Interviewer: The target is the abasic site processing protein from Acinetobacter: MCANYKPATLQQIHDLGLPKIPFEYQEEVYPSFQTPLLFKSDTGLEWRLVNFGLIPKWAENRDIAKHTYNARNETLLEKASFRDSLLKAKLGLIAVTEFYEAKYIHGKAQRWGVRRKDGQAFFIAALYEITKLNEEVIRSTCMITMDAIDYC

The starting minibinder is: MNLEGKSKEEQRKIYSDYLKKKEKEFLAKYGDKFSISLNVKNVETGEIKEVKLTAKQTFQLMFISEEVLN

A model of the two together, with the target as the first chain:
Amino acid sequence: MCANYKPATLQQIHDLGLPKIPFEYQEEVYPSFQTPLLFKSDTGLEWRLVNFGLIPKWAENRDIAKHTYNARNETLLEKASFRDSLLKAKLGLIAVTEFYEAKYIHGKAQRWGVRRKDGQAFFIAALYEITKLNEEVIRSTCMITMDAIDYC
Amino acid sequence: MNLEGKSKEEQRKIYSDYLKKKEKEFLAKYGDKFSISLNVKNVETGEIKEVKLTAKQTFQLMFISEEVLN
Repeated sequence: MCANYKPATLQQIHDLGLPKIPFEYQEEVYPSFQTPLLFKSDTGLEWRLVNFGLIPKWAENRDIAKHTYNARNETLLEKASFRDSLLKAKLGLIAVTEFYEAKYIHGKAQRWGVRRKDGQAFFIAALYEITKLNEEVIRSTCMITMDAIDYC
Repeated sequence: MNLEGKSKEEQRKIYSDYLKKKEKEFLAKYGDKFSISLNVKNVETGEIKEVKLTAKQTFQLMFISEEVLN
């Protein structure tokens, strides 16, 4: 999976019957950008605007987030950045209009945009974390991905 | 699922069993022929391919936890 994706639009969220996203957000998200995360709280489903790129509690700064936007399902229990969020069941959903994959053909990278044919959004499972850095409380997320689909 | 206080081997098994349970629940709810179709566009050339996913591939792409949605 490439680093960037397009979150679900407000119309797509409405069509899914979900709570309205109560904040402005970018149409396209790169690592260290803010992005909508859906999670379940004691009061029901909630949206939060969080950092795309998981910042584990042991991090000394935000720079790790450039590398922690995607957790491979097959190895995430072994990865220091992702393991504790899973152990504590800090799960959420990232709502997506389109994401990108790179495929190398004869050594040349080709970027492929992937979206539903019917124009609806879809969810990708996510981990989240809440981390205190220098008196600031930072919420962050990453996608959980499985490498089982060849789009070509 | 509860992974706290478990050995690494127990955690791997609990997580693996959790995922298998979720896949079974997904296939039972939607059927083993449920599928979404994707448009896959080469950004550089504009070429578009349609990919119809199997139900298992649809689960793998969407990996939805009912606990989050319900």

Designer: Every structure and binding effect here is predicted, and none is measured.

Interviewer: What does Y15W/N39I do to the binder?

Designer: It is predicted to be neutral, so the start remains the reference. In the first helix, Y15 hydrogen-bonds to target N73 and touches L77 and L86. Tryptophan bonds to the N73 backbone and also reaches L76. Binder position 39 pairs with target R115 through its backbone, which isoleucine preserves.

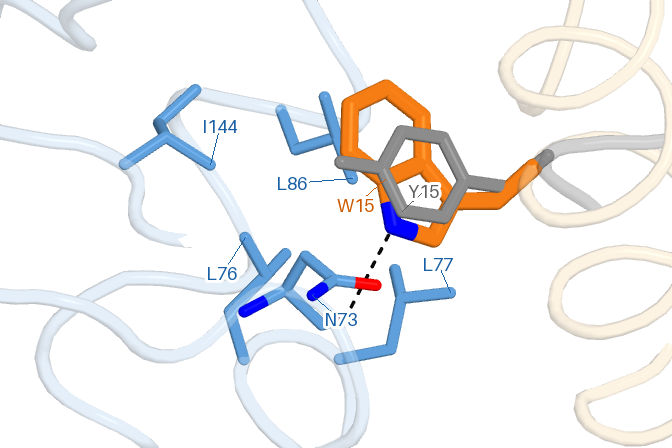
Y15W is shown near target N73, L76, L77 and L86, with the old side chain gray, the new one orange and target residues blue. Here and below, any dashes link polar atoms that lie close in one sampled model; the discussion ignores those that don't recur across predictions.

Interviewer: And Y15W alone?

Designer: It ranks about level and is not kept. The larger ring still meets target N73, L77 and L86, apparently doing much the same job as tyrosine.

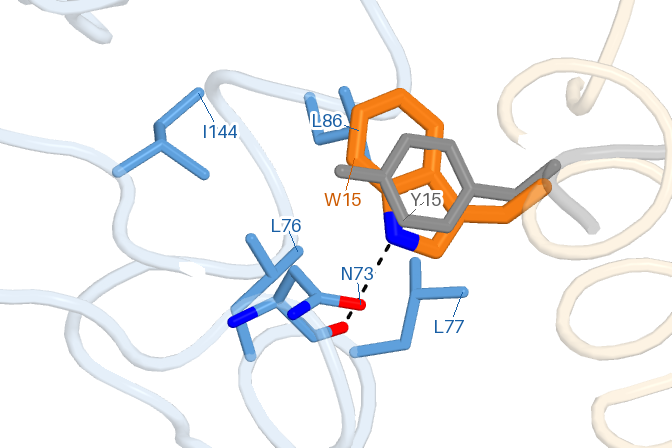
Y15W is shown with target N73, L77 and L86.

Interviewer: What about S37T/N39I, in the first strand?

Designer: Again the prediction is neutral. Both positions keep their backbone hydrogen bonds, to target K117 and R115 respectively. Branched side chains generally suit strands, but bring no evident gain here.

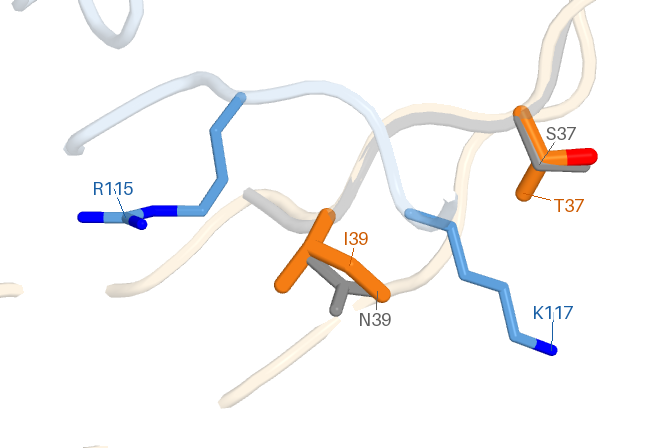
S37T/N39I is shown with target R115 and K117.

Interviewer: How does Y15W/S65A fare?

Designer: It ranks better and becomes the reference. W15 now touches target I144 as well as L76, L77 and L86. Position 65, in the third helix, only grazes target L93 before and after. Since Y15W alone is neutral, the gain probably needs alanine, perhaps for its helix preference, though it may depend on the pair.

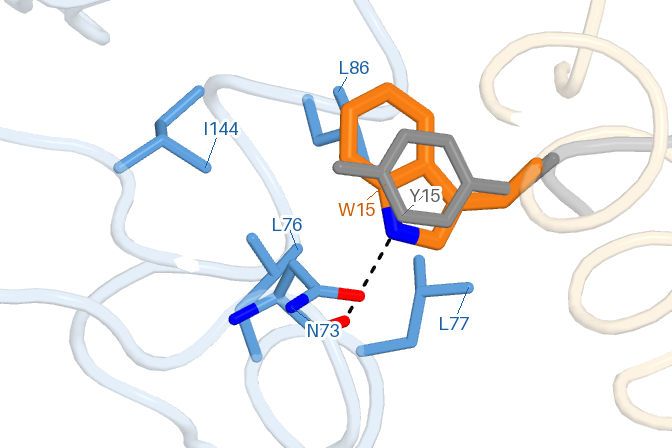
Y15W is shown with target L76, L77, L86 and I144.

Interviewer: And R12M/K49N?

Designer: This mutant is predicted to be deleterious. Methionine in the first helix lies against target L77 and E78, but cannot replace arginine's salt bridge to E78. In the second strand, the shorter asparagine nearly loses lysine's contact with target W112. Either loss could matter.

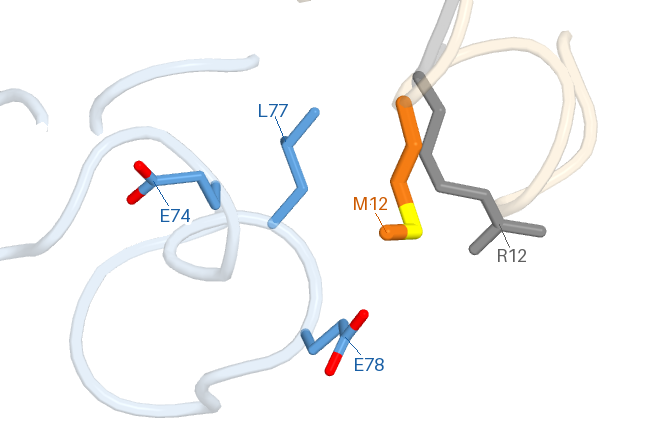
R12M is shown with target L77 and E78.

Interviewer: What happens with L38S/E67Q?

Designer: It ranks far worse. Binder L38 sits among target V114, R116 and Y151, and serine trades that packing for a hydrogen bond to the R115 backbone. Position 67, in the third helix, has little contact to lose, so I suspect the missing leucine.

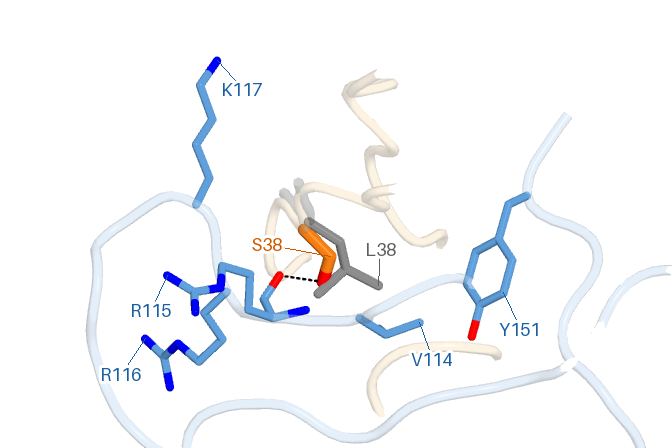
L38S is shown with target V114, R115, R116 and Y151.

Interviewer: What about N42G, at the end of the first strand?

Designer: The predicted effect is neutral. Glycine gives up the hydrogen bond to target Q110 and most contact with W112, suggesting that the asparagine is dispensable.

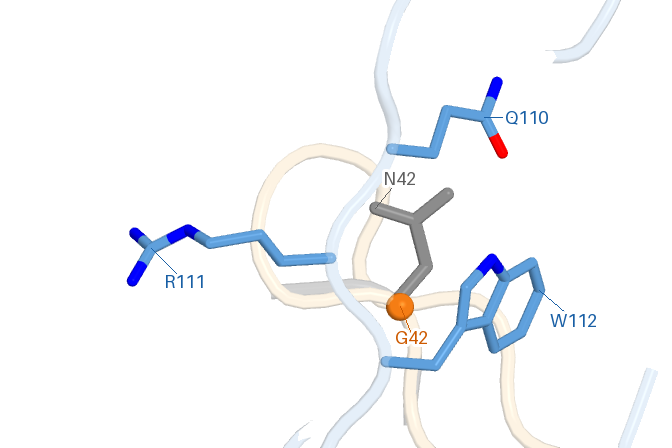
N42G is shown with target Q110, R111 and W112.

Interviewer: And F59L, in the second helix?

Designer: That is predicted to be strongly deleterious. Phenylalanine rests against target M146, while leucine makes no lasting target contact. Aromatic rings pair well with methionine sulfur, though so large an effect may also involve the binder's own packing.

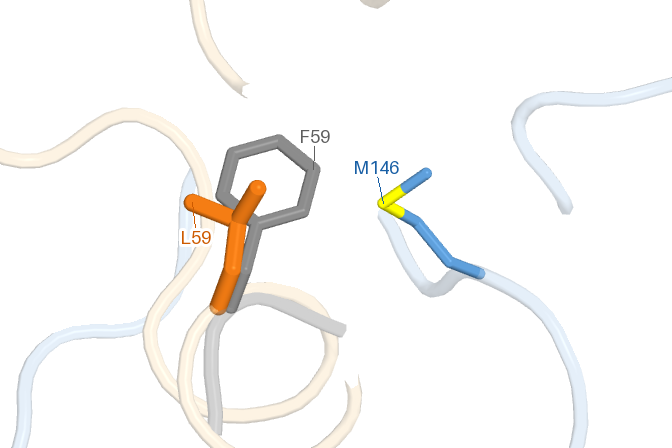
F59L is shown with target M146.

Interviewer: How about L3F/N42L?

Designer: The ranking hardly moves, and the reference stays. Near the binder's N-terminus, phenylalanine covers target L86 and L87 as leucine does. L42 touches target Q110 and W112 without the hydrogen bond, again suggesting that bond is optional.

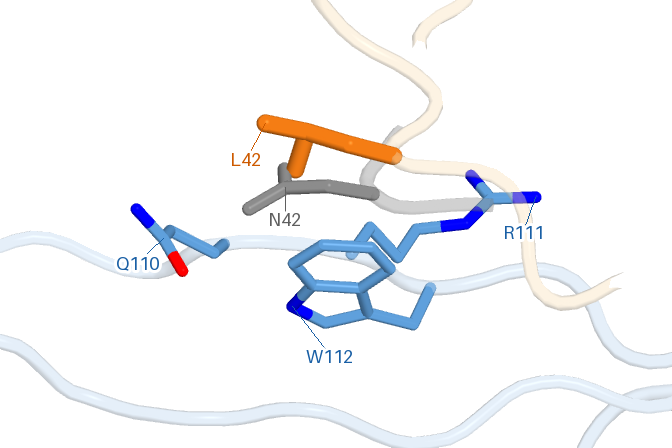
N42L is shown with target Q110, R111 and W112.

Interviewer: What does L38K/M62Q do?

Designer: It ranks much worse, and the binder appears to shift. K38 retains only target V114 from leucine's contacts. In the second helix, position 62 leaves target R116 and F122 for F123. Both substitutions make hydrophobic positions polar, so either could be responsible.

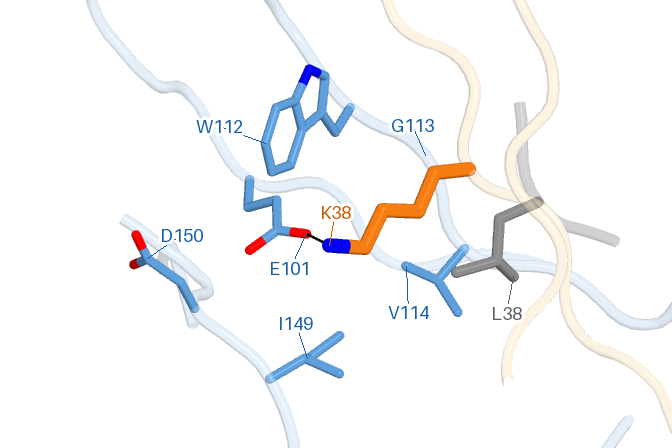
L38K is shown near target W112, V114 and I149, with the old binder laid onto the new pose.

Interviewer: And W15I/S37P?

Designer: The pair is predicted to be highly deleterious. Isoleucine keeps target L77 and L86 but loses L76, I144 and the hydrogen bond to N73. P37 retains a backbone bond to target K117, although proline may strain the strand. Their effects cannot be separated.

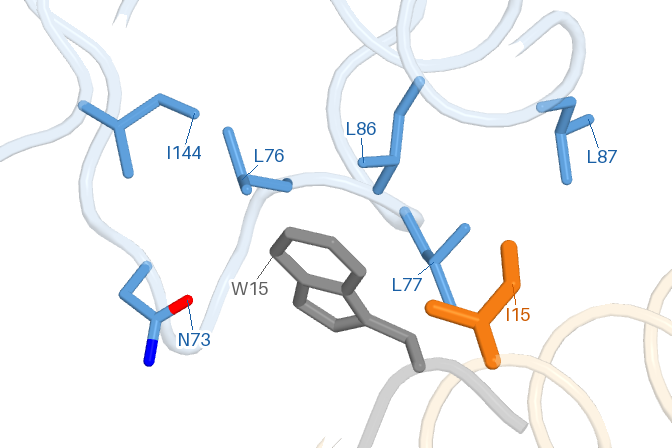
W15I is shown with target N73, L76, L77, L86 and I144.

Interviewer: What about L61I/M62F, both in the second helix?

Designer: This one ranks worse. Position 61 exchanges target F99 for I149, and position 62 loses R116, while both still touch F122. The side chains remain hydrophobic, so shape is the likelier problem.

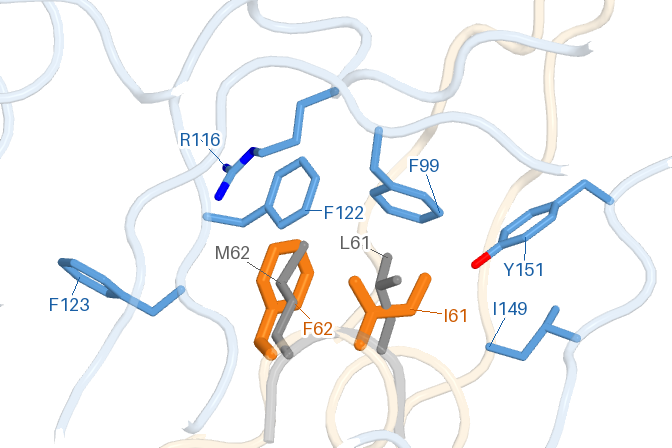
L61I/M62F is shown with target F99, R116, F122 and I149.

Interviewer: How does E4Y/L53W fare?

Designer: It is predicted to be deleterious. Tyrosine in the N-terminal loop loses the salt bridge to target K88. In the second strand, W53 reaches target I149 and Y151, where leucine only brushes I149, but binder L38 loses Y151. The missing charge or crowding could explain it.

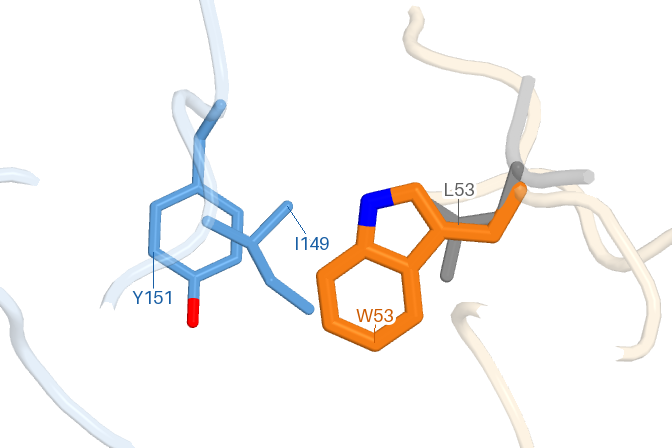
L53W is shown with target I149 and Y151.

Interviewer: And L61F?

Designer: It ranks below the reference. The ring keeps target F99 and F122 and adds V114 and I149, but binder L38 loses V114 and F59 loses M146. The extra bulk seems to displace useful neighbours.

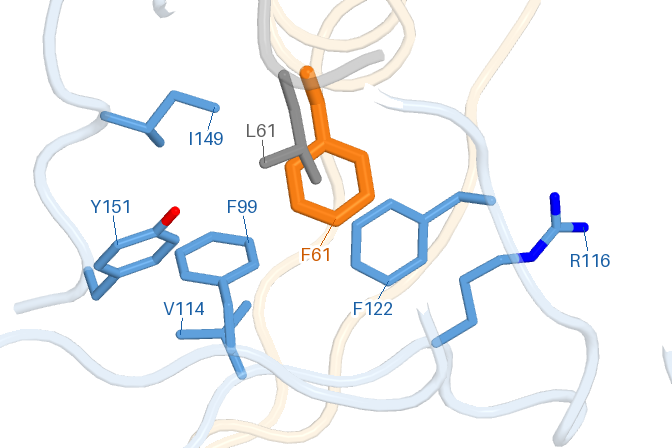
L61F is shown with target F99, V114, F122 and I149.

Interviewer: What happens with S37N/L38K?

Designer: The mutant ranks far worse. Position 37 loses its backbone bond to target K117, and K38 finds no stable contact as the binder apparently shifts. Every mutant replacing L38 does badly, which points to that leucine, although each carries another substitution.

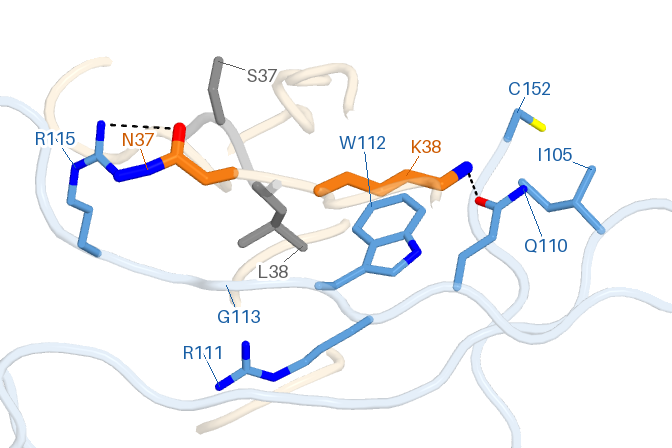
S37N/L38K is shown near target R111, W112 and R115, with the old binder laid onto the new pose.

Interviewer: What about I64L, in the loop before the third helix?

Designer: It is predicted to be beneficial and is carried forward as the reference. Isoleucine only skims target L93, whereas leucine settles against A125. Binder F63 also gains target T145, and L19 gains M146. Moving the side chain's branch outward may let this region seat more closely.

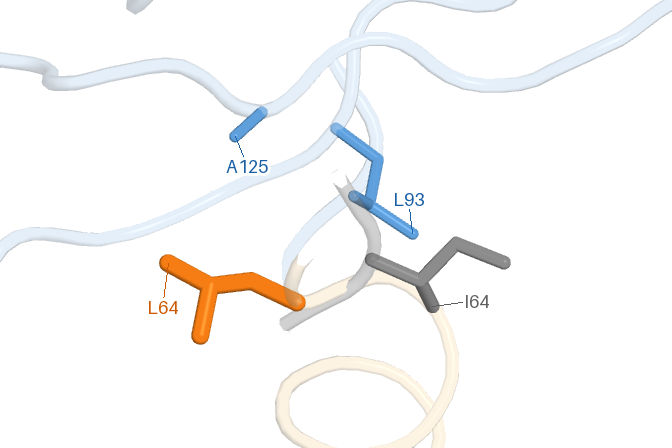
I64L is shown with target L93 and A125.

Interviewer: And K41M, in the first strand?

Designer: It comes out neutral and is not adopted. This position meets target G113 through a backbone hydrogen bond, which methionine makes too.

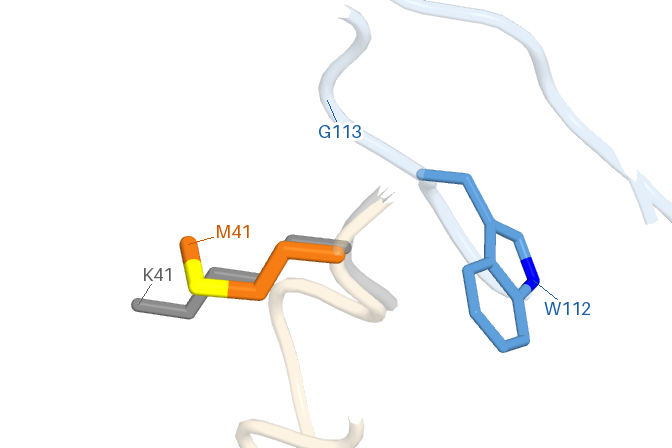
K41M is shown with target W112 and G113.

Interviewer: What does K24Q/M62K do?

Designer: It is predicted to be severely deleterious. Position 24, in the first helix, stays clear of the target with either residue. K62 gives up methionine's packing on target F122 and brings a positive charge near R116, the probable cause.

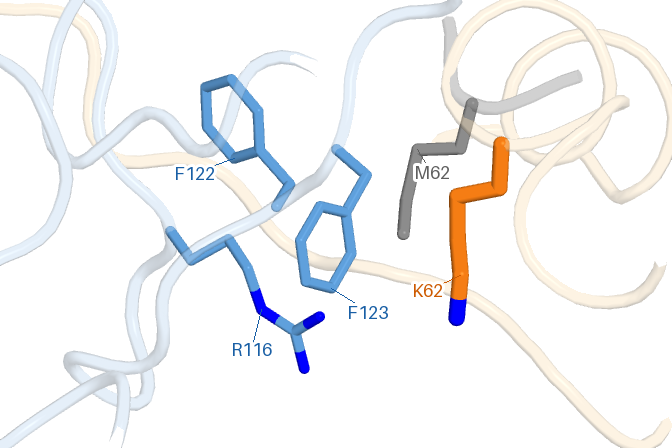
M62K is shown with target R116, F122 and F123.

Interviewer: Which design is best overall?

Designer: The one carrying Y15W/I64L/S65A, which ranks far better than the start and has a confidently predicted interface: MNLEGKSKEEQRKIWSDYLKKKEKEFLAKYGDKFSISLNVKNVETGEIKEVKLTAKQTFQLMFLAEEVLN

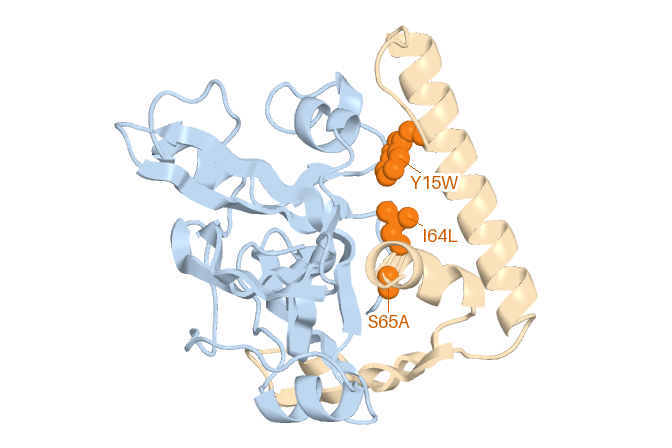
The final complex is shown with the target pale blue, the binder pale orange and the changed side chains as orange spheres.

Interviewer: So what does this target want from a binder?

Designer: The predictions favor a strand that pairs with the backbone of target R111 to K117, supported by well-fitted hydrophobic side chains. On the binder, that means L38 against target V114 and Y151, aromatic F59 against M146, L61 and M62 against F122, and L64 beside F63 against A125. They also favor an aromatic hydrogen-bond donor at 15, near target N73, L77 and L86, with alanine at 65 accompanying the tryptophan.

Binder E4 and R12, opposite target K88 and E78, seem worth keeping, though neither is changed alone. Positions 39, 41 and 42 tolerate the replacements tried. The predictions argue against polar residues at 38 or 62, especially positive charge near target R116, and against shrinking 59 or enlarging 61.